# Side-chain substitutions in a minibinder for a flavin reductase-like protein

The starting design was a 69-residue helical minibinder that laid its first two helices across a loop-rich surface of its target, a flavin reductase-like domain-containing protein from Bacillaceae.

Target sequence: MDIDVQSMTRRERYLLLANLIVPRPIAWVTSMGEDGTINAAPFSFFNVMSATPPVLGFSVGGWKDTVRNILATKEYVINIVPEEQAEAMNITAIEFPSGESELPHAGLTVVPSRCVRVPAIAQSPIHIECRYRDMIKLAAEGKENYWVMGDVVHVGIDDAVWDNGRIRYDVLKPLGRLGGSWYTRIGEQTLLSMKRISYADWKEERR

Starting binder sequence: MSPRERVKALRRLAFRAYENGRISDEQYRQIMYLGLVFQYFDEDELEALVRALARMLVKAGVLTEEEAR

Binder helix 1 faced the target's acidic Glu34 and Asp35 with Lys8, Arg11, Arg12, Phe15 and Arg16. Binder Tyr18, Asp25 and Tyr28 gathered around target Arg117, while farther along helix 2, Leu36 and Tyr40 rested on target Pro119 and Pro104, respectively. All structures and binding outcomes described here came from computation, not experiment.

## Helix 1 and the acidic loop

Arg11Leu, in helix 1, was predicted to boost binding. Both side chains lay against target Asp35, but the arginine had formed no salt bridge there, so a compact nonpolar group may have served better. Elsewhere, binder Arg29 gained a hydrogen bond to the backbone of target Cys115 and binder Phe38 met target Thr37, although binder Met32 left target Arg117. This mutant became the parent sequence, the base for further substitutions and comparisons.

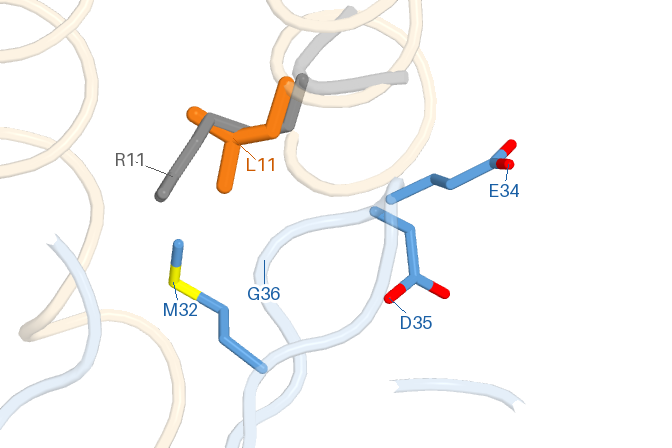
Arg11Leu beside target Glu34, Asp35 and Gly36, with the old side chain gray, the new one orange and target residues blue. Here and below, any dashes link polar atoms that lie close in one sampled model; a bond that most other predictions lack is treated as absent in the text.

The Arg12Gly mutant was a poorer predicted binder. Arginine had formed salt bridges with target Glu34 and Asp35, which glycine hardly reached. Losing that charge pairing probably mattered, and glycine also tends to destabilize helices.

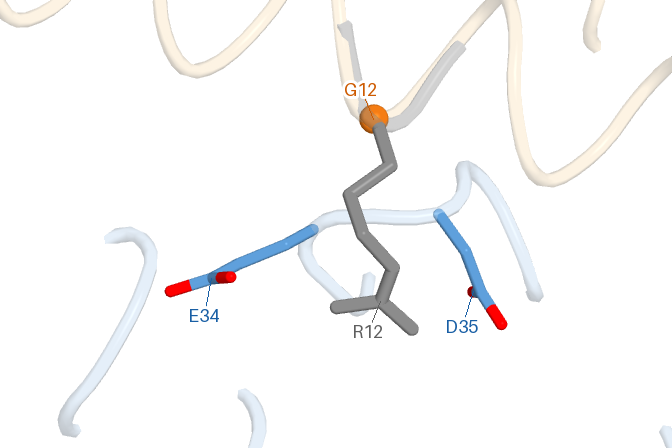
Arg12Gly with target Glu34 and Asp35.

With Lys8Asp, predicted binding was greatly reduced. Lysine had leaned on target Asp35 and donated a hydrogen bond to the backbone of target Gly99. The mutant could not be placed reliably, but aspartate lacks that donor and would presumably bring negative charge to an acidic loop.

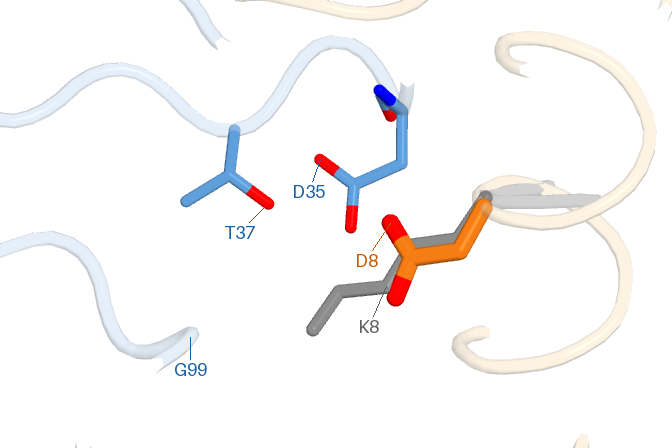
Lys8Asp laid onto the parent's pose, near target Asp35, Thr37 and Gly99.

Phe15Trp/Arg16Leu was predicted to weaken binding. Tryptophan kept phenylalanine's contacts with target Glu34 and Thr73 and also reached Arg117, while leucine gave up a marginal contact with Glu34. Target Arg117 acquired a salt bridge to binder Glu19 but lost its bonds to binder Tyr18 and Asp25. The larger ring may have disturbed this network, although neither substitution was tested alone.

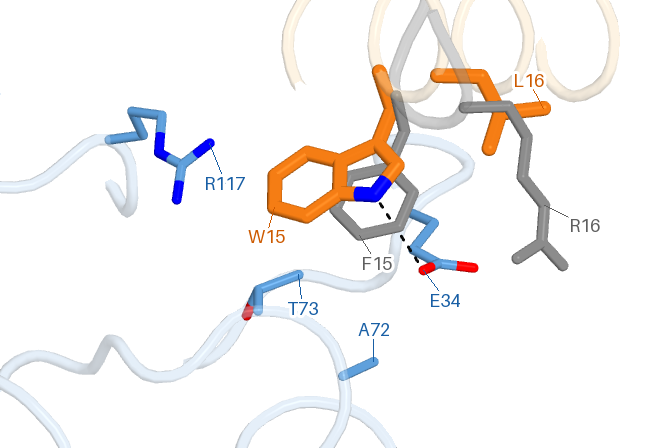
Phe15Trp/Arg16Leu among target Glu34, Thr73 and Arg117.

Lys8Trp gave a much poorer predicted binder. No dependable binding pose emerged, so its contacts were uncertain. A rigid, bulky ring probably could not imitate the flexible, charged lysine in spanning target Asp35 and Gly99.

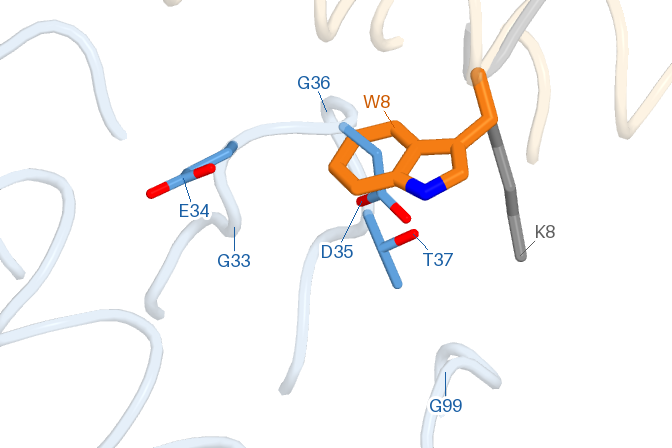
Lys8Trp superimposed on the parent's pose, with target Gly33 through Thr37 and Gly99.

## Helix 2 and the neighboring loops

The modelled interface improved with Leu36Ile, in helix 2. Leucine had touched target Ile38 and Pro119; isoleucine kept Ile38 and exchanged Pro119 for Gly36. Binder Met32 also regained target Arg117, and binder Tyr33 formed a hydrogen bond to the backbone of target Ser113. The benefit may have come from how the helix settled in this particular sequence. Ile36 joined Leu11 in the parent sequence.

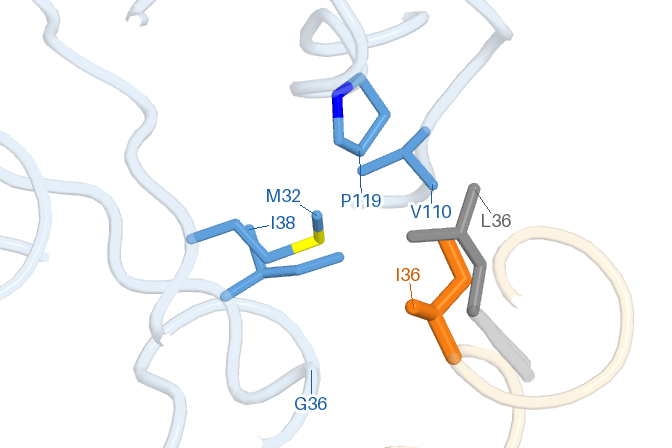
Leu36Ile with target Gly36, Ile38, Val110 and Pro119.

Leu11Ile/Tyr33A­la, which altered helices 1 and 2, was predicted to diminish binding. Ile11 touched target Gly36 as well as Asp35, whereas Ala33 lost tyrosine's contact with target Pro112 and its bond to Ser113. Binder Arg12 and Arg29 also lost interactions. This mutant alone could not show which substitution was responsible.

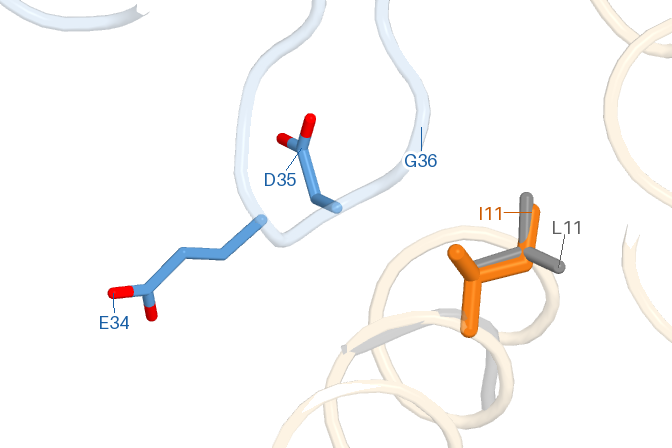
Leu11Ile from the double mutant, beside target Glu34, Asp35 and Gly36.

Predicted binding was reduced by Val37His. Valine, in helix 2, had made no persistent target contact, and histidine only grazed target Val110. The contacts did not explain the decline.

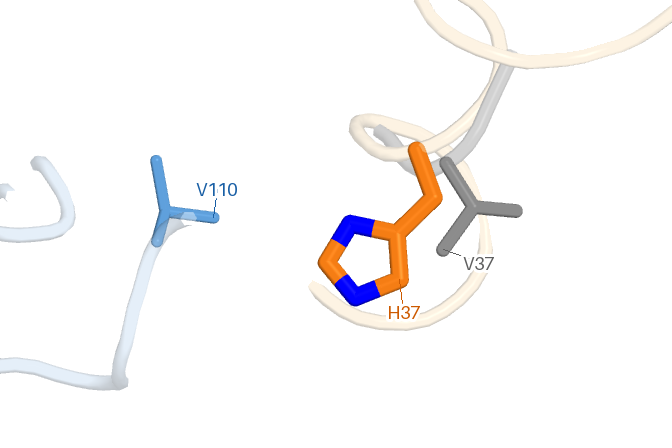
Val37His near target Val110.

The modelled interface deteriorated with Gln39Leu. In the parent sequence, this helix 2 glutamine hydrogen-bonded to the backbone of target Gly36 and Ile38 and touched Ser101. Leucine fitted against Ile38 and Ser101 but could supply no such bonds, suggesting that the polar amide was worth more than added nonpolar contact.

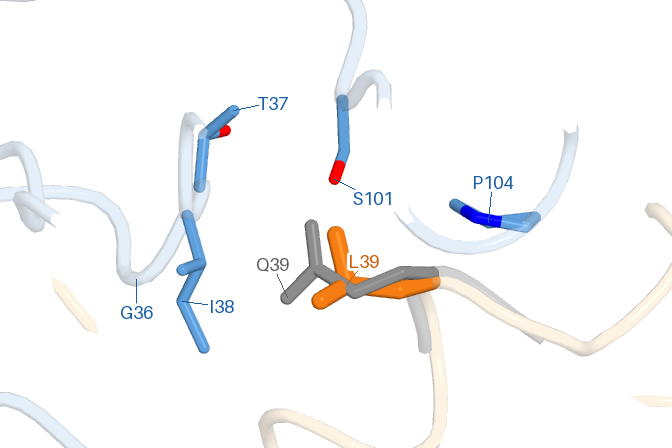
Gln39Leu among target Gly36, Ile38 and Ser101.

## The contacts around target Asp35

Leu11Ile on its own was predicted to weaken binding sharply. Isoleucine again added target Gly36 to the Asp35 contact, yet binder Arg12 no longer lay against target Glu34, and binder Arg29 lost its hydrogen bonds to the backbone of target Cys115 and Val116. These losses matched those in Leu11Ile/Tyr33Ala and therefore did not require the alanine. Isoleucine branches closer to the main chain than leucine does, which may have shifted the binder's seating.

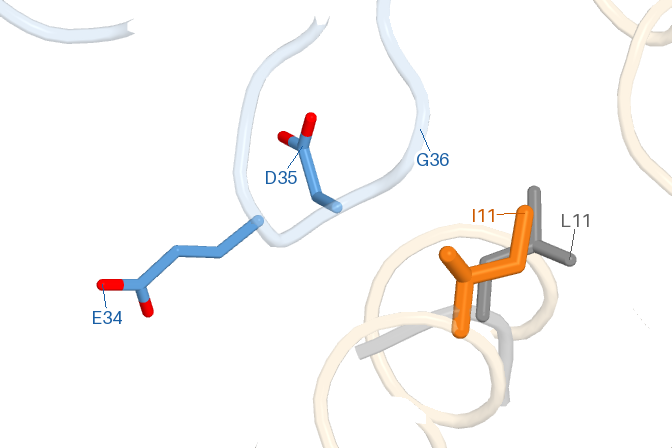
The single substitution Leu11Ile with target Glu34, Asp35 and Gly36.

The Lys8His mutant was a far poorer predicted binder. Histidine stayed against target Asp35 and hydrogen-bonded to its backbone, but the link to target Gly99 disappeared. Together with the aspartate and tryptophan mutants, this suggested that the site needed lysine's reach and positive charge.

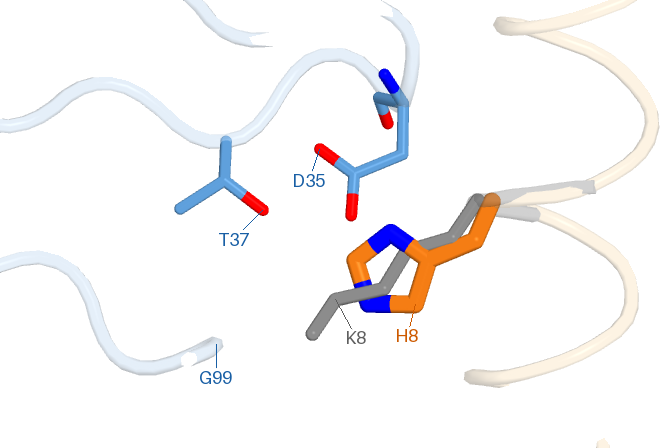
Lys8His beside target Asp35, Thr37 and Gly99.

## Nonpolar contacts and their surroundings

Met32Leu/Val37His, both in helix 2, was predicted to strengthen binding. Binder Leu32 preserved methionine's contacts with target Met32 and Arg117, and His37 now rested on target Val110. Binder Ile36 moved from target Gly36 onto Val110 and Pro112. This packing apparently outweighed the loss of hydrogen bonds to target Ser113 and Val116 and the approach of binder Arg29 to the like-charged target Arg131. Because Val37His alone had been unfavorable, Leu32 either supplied the benefit or allowed histidine to help. Both entered the parent sequence.

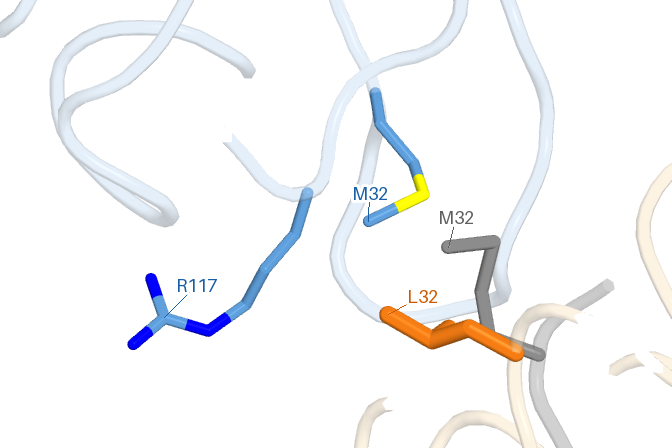
The binder's Met32Leu substitution with target Met32 and Arg117.

With Leu11Ile/Lys59Arg, the modelled interface deteriorated severely. Position 59, in helix 3, had no lasting target contact with either side chain, and Ile11 touched target Asp35 and Gly36 just as leucine now did. However, binder Phe15 lost target Thr73, and binder Ile36 lost target Pro112. The earlier single mutant made Ile11 the likelier cause.

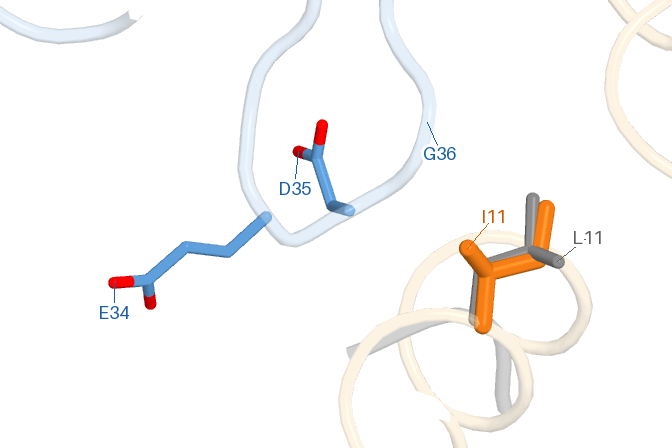
Leu11Ile from Leu11Ile/Lys59Arg, near target Glu34, Asp35 and Gly36.

The reversion Ile36Leu left predicted binding essentially unchanged. Both isomers contacted target Val110, Pro112 and Pro119, so isoleucine's earlier advantage seemed to depend on its neighbors. The parent sequence kept Ile36.

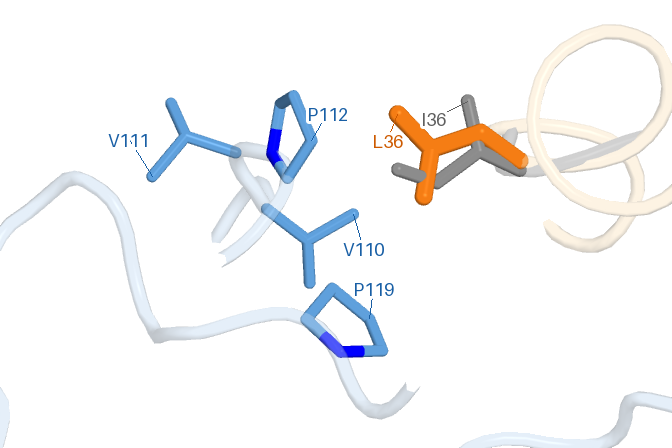
Ile36Leu among target Val110, Pro112 and Pro119.

Tyr33Met/Tyr40Ser was predicted to diminish binding greatly. Methionine maintained the contact with target Pro112. Tyr40, however, had covered target Leu103, Pro104 and Leu108 and hydrogen-bonded to the Leu108 backbone, whereas serine merely brushed Pro104 and Leu108. Binder Phe15 also lost target Thr73. Removal of the ring at position 40 was a plausible cause, though the two substitutions were not separated.

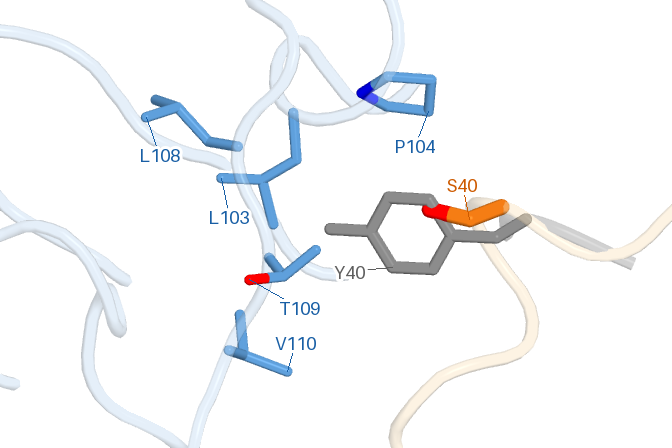
Tyr40Ser with target Leu103, Pro104 and Leu108.

Predicted binding was about the same after Ala54Gly. Neither residue at this helix 3 position engaged the target consistently, which probably explained the indifference. Alanine was retained.

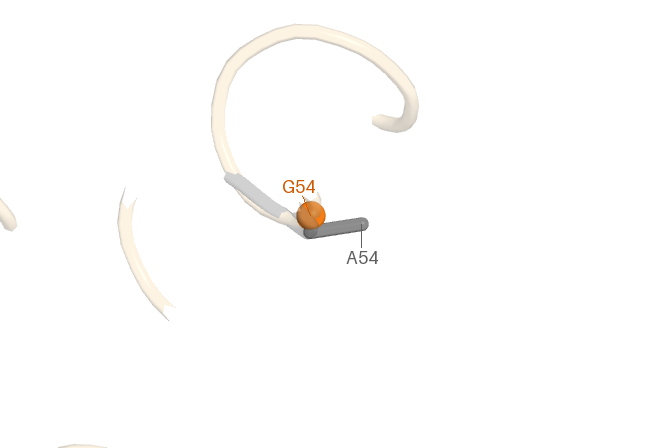
Ala54Gly, with no target residue close enough to be drawn.

Leu11Glu produced a much poorer predicted binder. Leucine had nestled against target Asp35 and Gly36, whereas the mutant had no trustworthy pose. Repulsion between glutamate and the acidic loop was a reasonable inference.

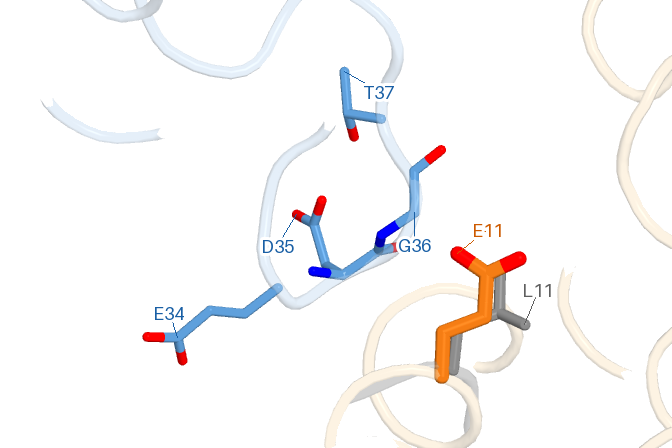
Leu11Glu overlaid on the parent's pose, beside target Glu34 through Thr37.

## The interface as a whole

The best design carried Arg11Leu/Met32Leu/Leu36Ile/Val37His. It was a far better predicted binder than the starting design, and its interface was modelled with confidence.

Final binder sequence: MSPRERVKALLRLAFRAYENGRISDEQYRQILYLGIHFQYFDEDELEALVRALARMLVKAGVLTEEEAR

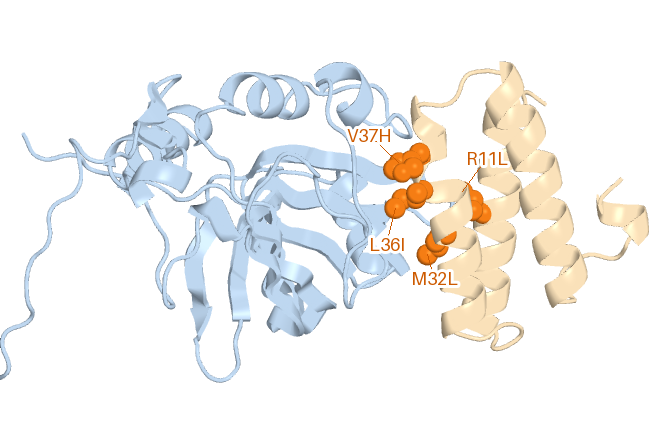
The final complex, with the target pale blue, the binder pale orange and side chains that differ from the start as orange spheres.

Along binder helix 1, the predictions favored lysine at position 8, reaching the target's Gly99 backbone, and arginine at 12, pairing with the acidic loop. Position 11 preferred leucine to arginine, isoleucine or glutamate, so shape appeared to matter alongside nonpolar character. Keeping Phe15 and Arg16 was also favored, with binder Tyr18 and Asp25 holding target Arg117.

Along helix 2, the predictions favored Leu32 together with His37, either isoleucine or leucine at 36 in that setting, and a polar glutamine at 39. They also supported keeping Tyr40 against target Leu103, Pro104 and Leu108, although that evidence came from a double mutant. The changes to avoid were acidic residues facing target Asp35, rings at position 8, isoleucine at 11, glycine at 12, and histidine at 37 without Leu32.